Mutating a minibinder against a RelE/ParE family toxin

The target is a bacterial type II toxin-antitoxin system toxin of the RelE/ParE family.

Target sequence: MTYSVSIKQSAAKAIDKLPREDRLRIITAIDQLKINPIAGSVLKGEFSGLRRIRIGSYRVVYEVQEQKLVVLVVRIGHRREVYR

Starting binder sequence: MLERIRRALWRSLRRVAPALSPRSYRRLSRAIDRVLRRMRRRAERGEEDEEYYDDTVFMMEYLMEDIAEEELRERRRRRRRHQ

Backbone model:
């Protein structure tokens, strides 16, 4: 059973703004979710149902839509250091 | 730590507030309060989870920006129809 990837417009815009090398790493990591959609850690609380993977200083948050066999990438961005 | 998170979330809401309808502002305000209450309860039980806090802030800021951008886009469509 193989998933397809869909990327929300805001996440796609974020990818386009990344340095080329970071963009390639992130695209590669997202593509691997087709094979293992549950690789990311689950979020808790208000955002339960979403998962997250990390690529360097970047974070990719996505949803696994099992009924559609789709991995929906919701947000890509730098880790926030609010409490460090 | 929770005080820094509280300030960061309200600062982010203030930043996007001019683009928000009153309804969206109230919705996001209530979500910030709810999130902070949950974080405080976990801290009081000694169940602090850095990843939980980090993920939650990351997604709250995304929601604020996403909703604000959509409301700005809606205003631009209305203005073009008047022209």
């Amino acid at each position: 059973m193989t998933y397809s990837v869909s990327i929300k417009q805001s996440a796609a815009k974020a990818i386009d703004k990344l340095p080329r090398e970071d963009r390639l790493r992130i695209i590669t990591a997202i593509d691997q979710l087709k094979i293992n959609p549950i690789a990311g850690s689950v979020l808790k609380g208000e955002f339960s149902g979403l998962r997250r993977i990390r690529i360097g200083s970047y974070r990719v948050v996505y949803e696994v839509q099992e009924q559609k066999l789709v991995v929906l990438v919701v947000r890509i961005g730098h880790r926030r250091e609010v409490y460090r | 730590m929770l005080e820094r998170i509280r300030r960061a979330l309200w600062r982010s809401l203030r930043r996007v507030a001019p683009a928000l309808s009153p309804r969206s502002y109230r919705r996001l305000s209530r979500a910030i309060d709810r999130v902070l209450r949950r974080m405080r309860r976990r801290a009081e039980r000694g169940e602090e989870d850095e990843e939980y806090y980090d993920d939650t802030v990351f997604m709250m800021e995304y929601l604020m920006e996403d909703i604000a951008e959509e409301e700005l886009r809606e205003r631009r469509r209305r203005r073009r129809r008047h022209q």

All structures and binding effects here are computed predictions, not laboratory measurements.

1. The opening round changes M to I at position 59, in the binder's third helix, where methionine rests against the target's F47 and V61. The variant is predicted to bind much worse, with no reliable placement on the target. Both residues are hydrophobic, so shape probably matters: branched isoleucine may not fit where flexible methionine does.

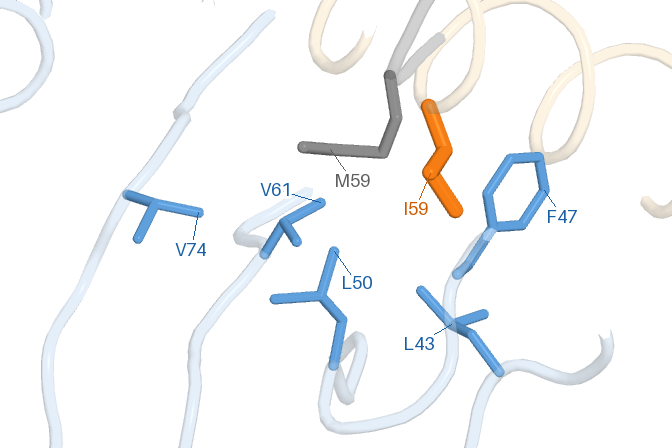
M to I at position 59 near target F47 and V61, with the old side chain gray, the new one orange and target residues blue. Only one of the repeated predictions is pictured each time, with dashes for its possible hydrogen bonds; the text follows the consensus of the predictions, so the two can differ.

2. Next is A to I at position 8, in the first helix, where alanine touches target V82. There is reason to expect that this makes binding neither stronger nor weaker. Isoleucine reaches target R80, but binder R4 and L63 lose packing, perhaps cancelling any benefit. Alanine stays.

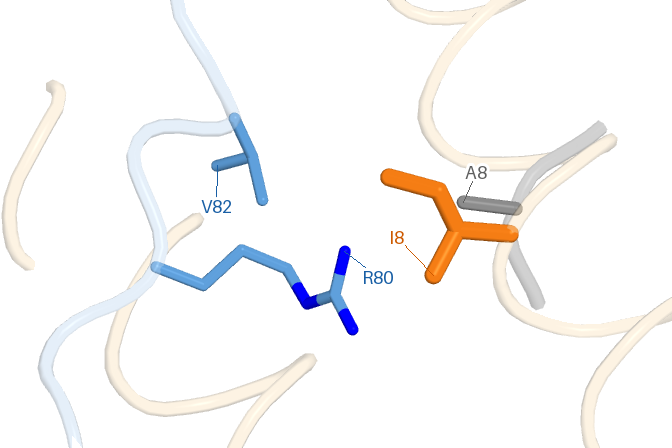
A to I at position 8, beside target R80 and V82.

3. This round combines D to Y at position 54, F to D at 58 and M to W at 59. D54 pairs with target R79, F58 lies against target R59, V61, R75 and G77, and M59 meets target F47 and V61. Introduced into the baseline, the mutations produce a large predicted loss in binding. No convincing complex emerges. Removing a charge pair, burying an acid or crowding the hydrophobic patch could each be responsible.

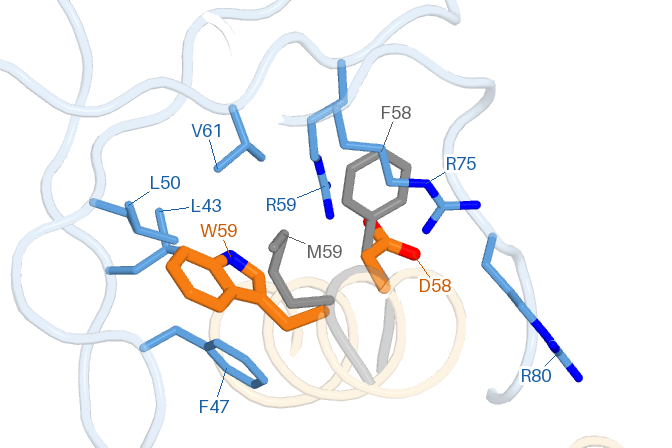
F to D at 58 and M to W at 59, overlaid on the earlier pose near target F47, R59, V61 and R75.

4. The mutations are M to E at position 1, R to Y at 4 and Y to F at 52. M1 grazes target Y83, R4 contacts target Y83 and hydrogen-bonds to the R84 backbone, and Y52 leans on target K44. This variant is predicted to bind far worse. Its position is uncertain, and losing R4's hydrogen bond is only one possible cause.

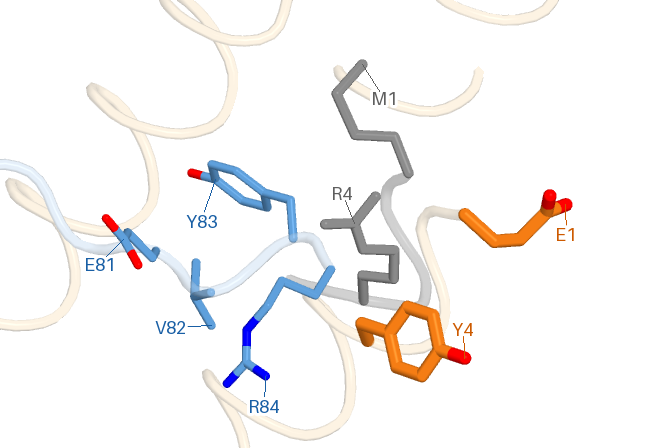
R to Y at 4 and M to E at 1, near target Y83 and R84.

5. Here R becomes E at position 41, D becomes L at 49, E becomes D at 51 and D becomes P at 54. R41 has no lasting contact, while the acids form salt bridges: D49 with target K44, E51 with target R52 and R54, and D54 with target R79. We can expect much weaker binding, and the model finds no dependable arrangement. Lost charge pairs and a helix-disrupting proline are both plausible reasons.

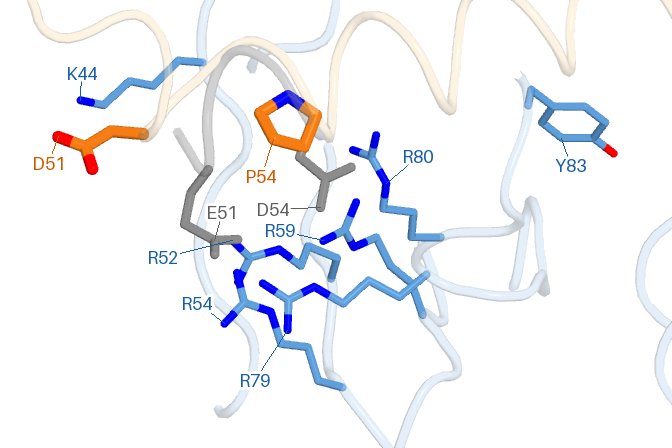
D to P at 54 and E to D at 51, near target R52, R54, R59 and R79.

6. In the second helix, R becomes E at position 38, where arginine forms a salt bridge with target E46. The mutation produces a predicted gain in binding and enters the baseline. Glutamate makes no persistent contact, so direct contacts don't explain this. A less positive binder may suit this arginine-rich target.

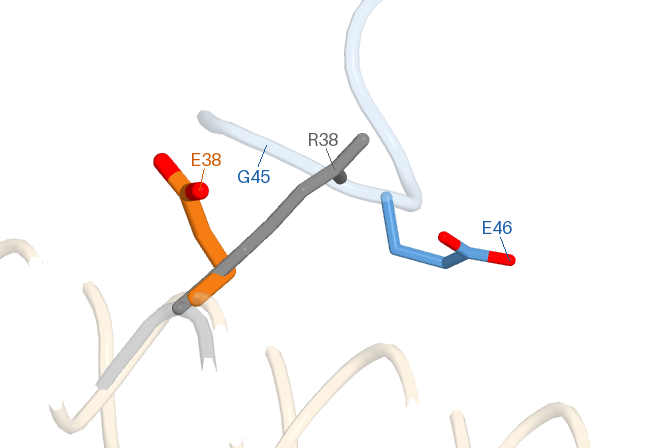
R to E at position 38, near target G45 and E46.

7. Y becomes D at position 62, in the third helix, where tyrosine hydrogen-bonds to target K8 and rests on target V74 and R75. The variant is predicted to bind worse and is dropped. Aspartate pairs with target R75 but leaves K8 and V74, while binder E51 and D54 lose their bridges to target R59. The new charge pair apparently cannot replace a ring.

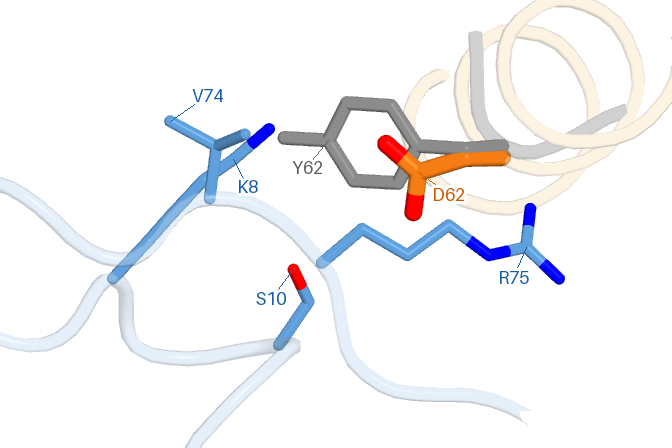
Y to D at position 62, near target K8, V74 and R75.

8. This round changes P to G at position 22, L to Q at 63 and D to M at 66. P22 and L63 have no consistent contact in the baseline, and D66 brushes target S10. There is reason to expect stronger binding, and all three are kept. Q63 meets target F47, M66 settles against target S10, and binder Y62 gains hydrogen bonds to target S10 and the V74 backbone. A snugger third helix may be the reason, though no single mutation can be credited.

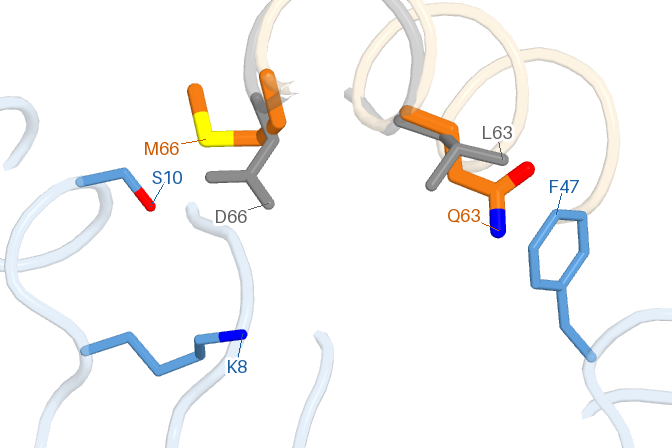
D to M at 66 and L to Q at 63, near target S10 and F47.

9. Next come R to H at position 42, E to R at 50 and E to K at 51. R42 skims target K44 and G45, E50 pairs with target R79, and E51 with target R52, R54 and R59. Together they produce a large loss in predicted binding. R50 finds target E81 but sits near positive R84, K51 hardly reaches the target, and binder D54 loses its salt bridges. Reversing charges opposite so many arginines is the likely problem.

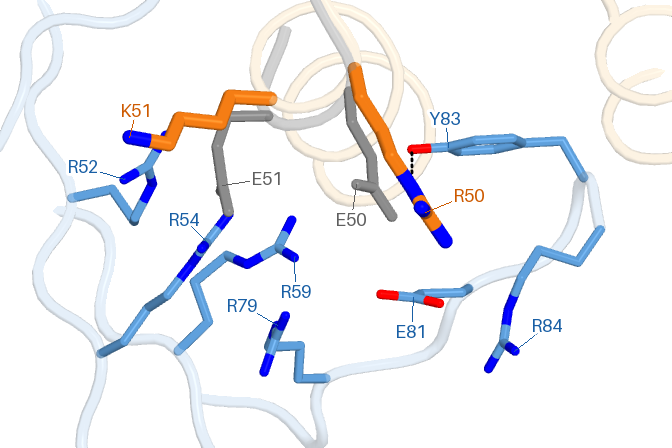
E to K at 51 and E to R at 50, near target R52, R54, R79, E81 and R84.

10. D becomes K at position 54, Q becomes E at 63 and E becomes K at 65. D54 engages target R59, R79 and Y83, Q63 touches target F47, and E65 just reaches target R75. The variant is predicted to bind much worse. E63 pairs with target R75 and K65 makes no stable contact. K54 faces positive target R79, a repulsion that may drive the loss.

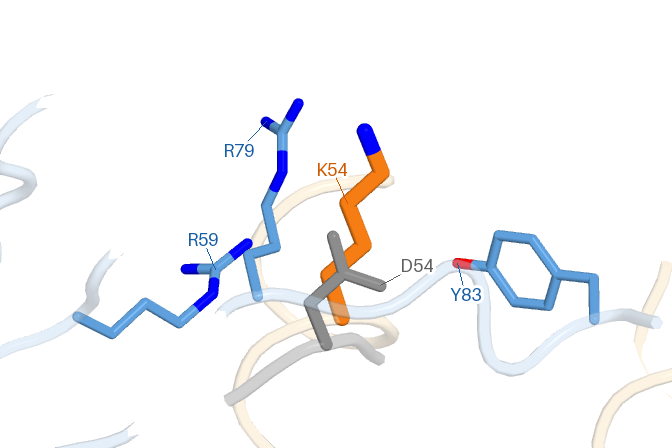
D to K at position 54, near target R59, R79 and Y83.

11. E becomes D at position 48, a loop residue with no regular target contact. We can expect binding to be neither stronger nor weaker. Aspartate keeps the charge and also stays clear of the target, which may explain the tie despite extra packing by the first helix. Glutamate remains.

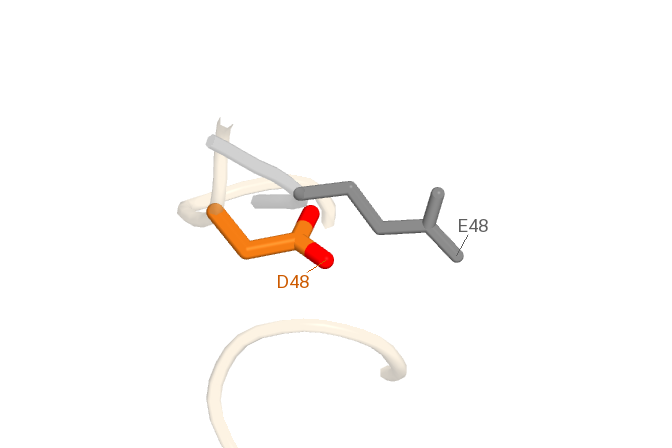
E to D at position 48, with no target residue close enough to draw.

12. The mutations are R to M at position 42, E to F at 65 and M to L at 66. R42 grazes target K44 and G45, E65 grazes target R75, and M66 lies against target S10. They produce a large predicted loss in binding. M42 and F65 find no steady partner, L66 only brushes S10, and binder V57 leaves target V82. These modest shifts don't explain so large a drop.

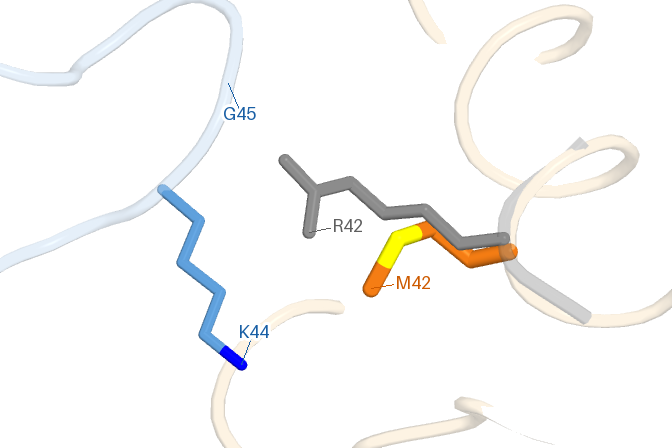
R to M at position 42, near target K44 and G45.

13. This round changes Y to L at position 52, F to Y at 58, E to Y at 61 and Q to M at 63. Y52 touches target K44, F58 nestles among target R59, V61, R75 to G77 and V82, E61 skims target E81 and V82, and Q63 meets target F47. The variant is predicted to bind far worse, without a trustworthy pose. The site around F58 may lack room for a hydroxyl, but the other mutations could equally be responsible.

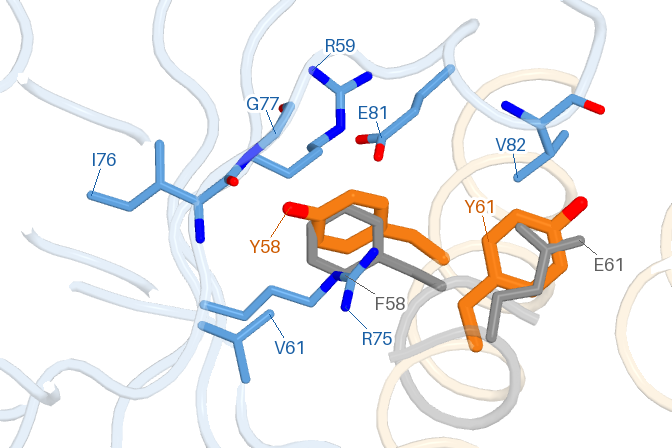
F to Y at 58 and E to Y at 61, near target R59, V61, R75 and V82.

14. Q becomes Y at position 63, where glutamine rests on target F47. There is reason to expect much weaker binding. Tyrosine fails to hold that contact, and binder Y62 loses its hydrogen bonds to target S10 and V74. The bulky ring may nudge this part of the helix out of place.

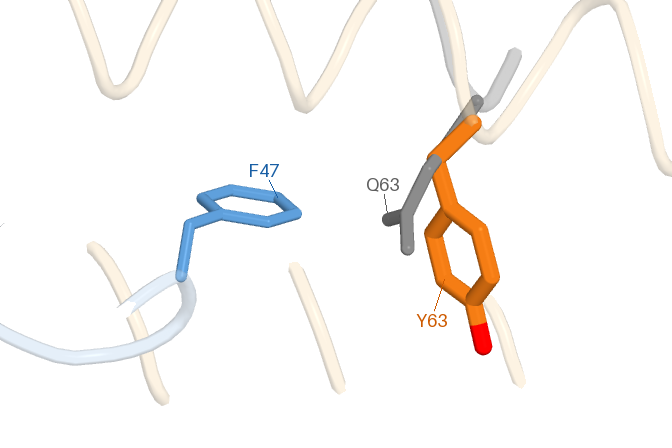
Q to Y at position 63, near target F47.

15. D becomes W at position 54, where aspartate bridges target R59 and R79 and hydrogen-bonds to target Y83. This lone mutation produces a large loss in predicted binding, leaving no credible complex. Every replacement tried here has been part of a much poorer design, suggesting that the site wants a small acid.

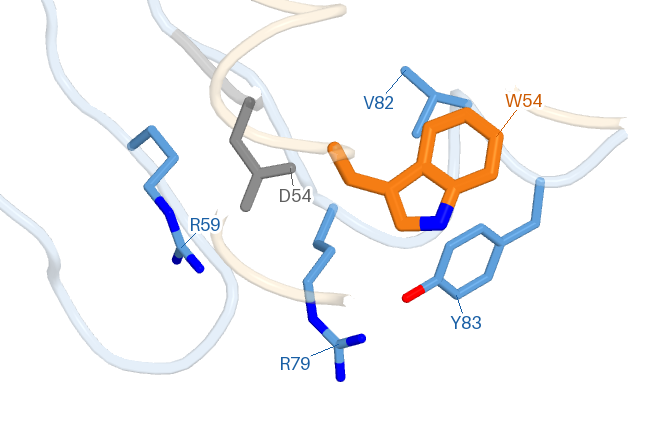
D to W at position 54, near target R59, R79 and Y83.

16. The mutations are A to I at position 8, Y to H at 62, L to R at 72 and R to A at 75. Only Y62 has steady contacts, with target S10, V74 and R75. The variant is predicted to bind better and becomes the baseline. I8 rests on target R80 and V82, H62 stays against target R75, and binder E61 pairs with target R80, while binder R72 and A75 remain off the interface. Closer contact with the target's tail may help, but the isoleucine alone was neutral earlier, so credit belongs to the set.

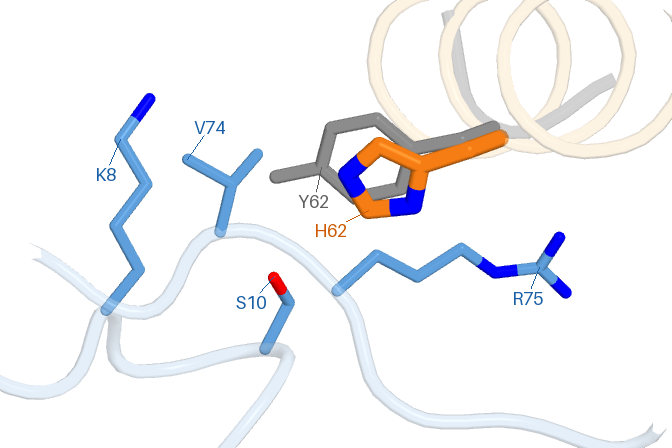
Y to H at position 62, near target S10, V74 and R75.

17. S becomes T at position 21, E becomes D at 48 and E becomes D at 71. Of these, only E48 reaches the target, brushing Y83. We can expect essentially unchanged binding, and the baseline stands. None of the replacements holds a contact, consistent with conservative changes outside the interface.

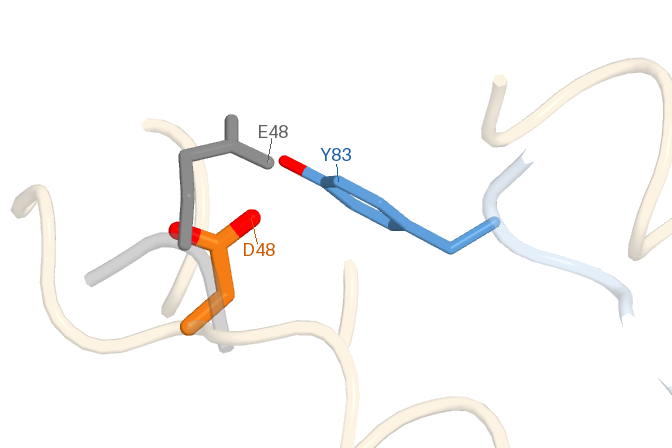
E to D at position 48, near target Y83.

18. D becomes W at position 55, where aspartate touches target L43 and pairs with target R52 and R59. The mutation produces a large predicted loss in binding. Tryptophan spreads over target L43, R52, R54, R59 and V61, but the salt bridges disappear. Extra packing seems a poor substitute for charge here.

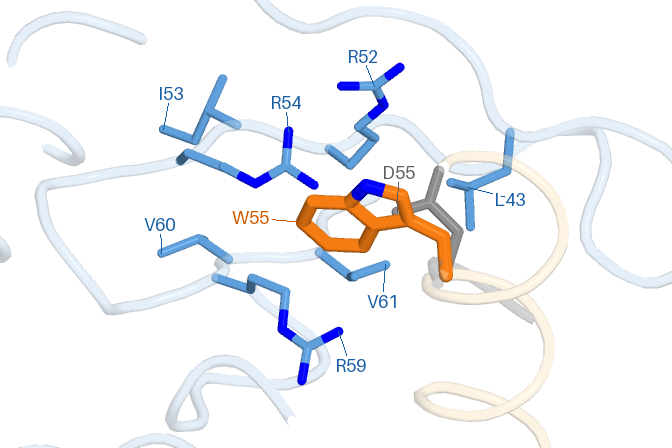
D to W at position 55, near target L43, R52, R54, R59 and V61.

19. H becomes D at position 62, where histidine lies against target R75. The variant is predicted to bind much worse and is dropped. Aspartate again forms a salt bridge with that arginine. As in round 7, the site appears to prefer a ring, although the contacts don't explain the size of this loss.

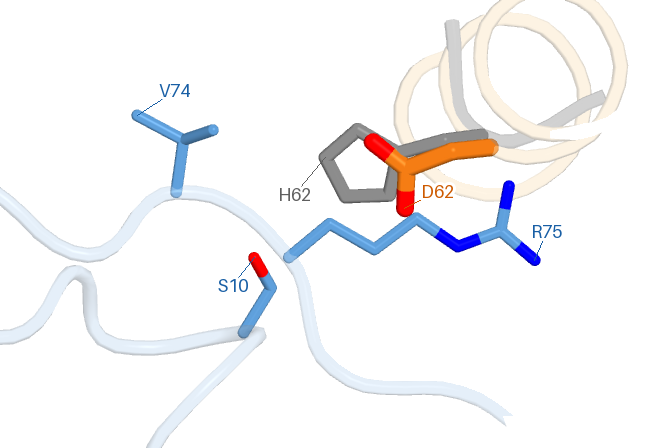
H to D at position 62, near target S10, V74 and R75.

The best design is the one from round 16, which also carries the mutations of rounds 6 and 8. It is predicted to bind far better than the start, with a confidently modelled interface.

Final binder sequence: MLERIRRILWRSLRRVAPALSGRSYRRLSRAIDRVLREMRRRAERGEEDEEYYDDTVFMMEHQMEMIAEEERREARRRRRRHQ

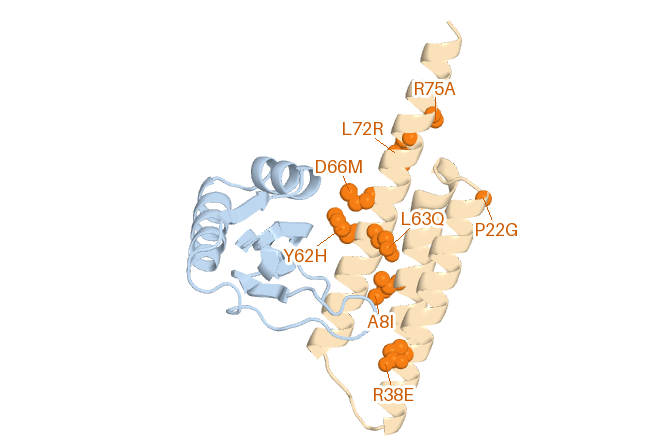
The final complex, with the target pale blue, the binder pale orange and side chains that differ from the start as orange spheres.

The predictions favor a binder whose third helix sets acids beside a closely fitted hydrophobic patch. Binder D49, E50, E51, D54 and D55 meet target K44, R52, R54, R59 and R79, with the clearest evidence for small acids at 54 and 55. Binder F58, M59 and M60 cover target F47, V61 and the strand around R75, and position 59 prefers methionine to isoleucine. Position 62 favors a ring, either histidine or tyrosine. At the edges, the best design puts I8 against target R80 and V82 and M66 against target S10, though both arrived with other mutations. It also does better with glutamate than arginine at 38.

The predictions argue against positive residues facing the target's arginines, tryptophan in place of the central acids, aspartate at 62 and tyrosine at 63. An added salt bridge or a broader contact does not by itself mean better predicted binding.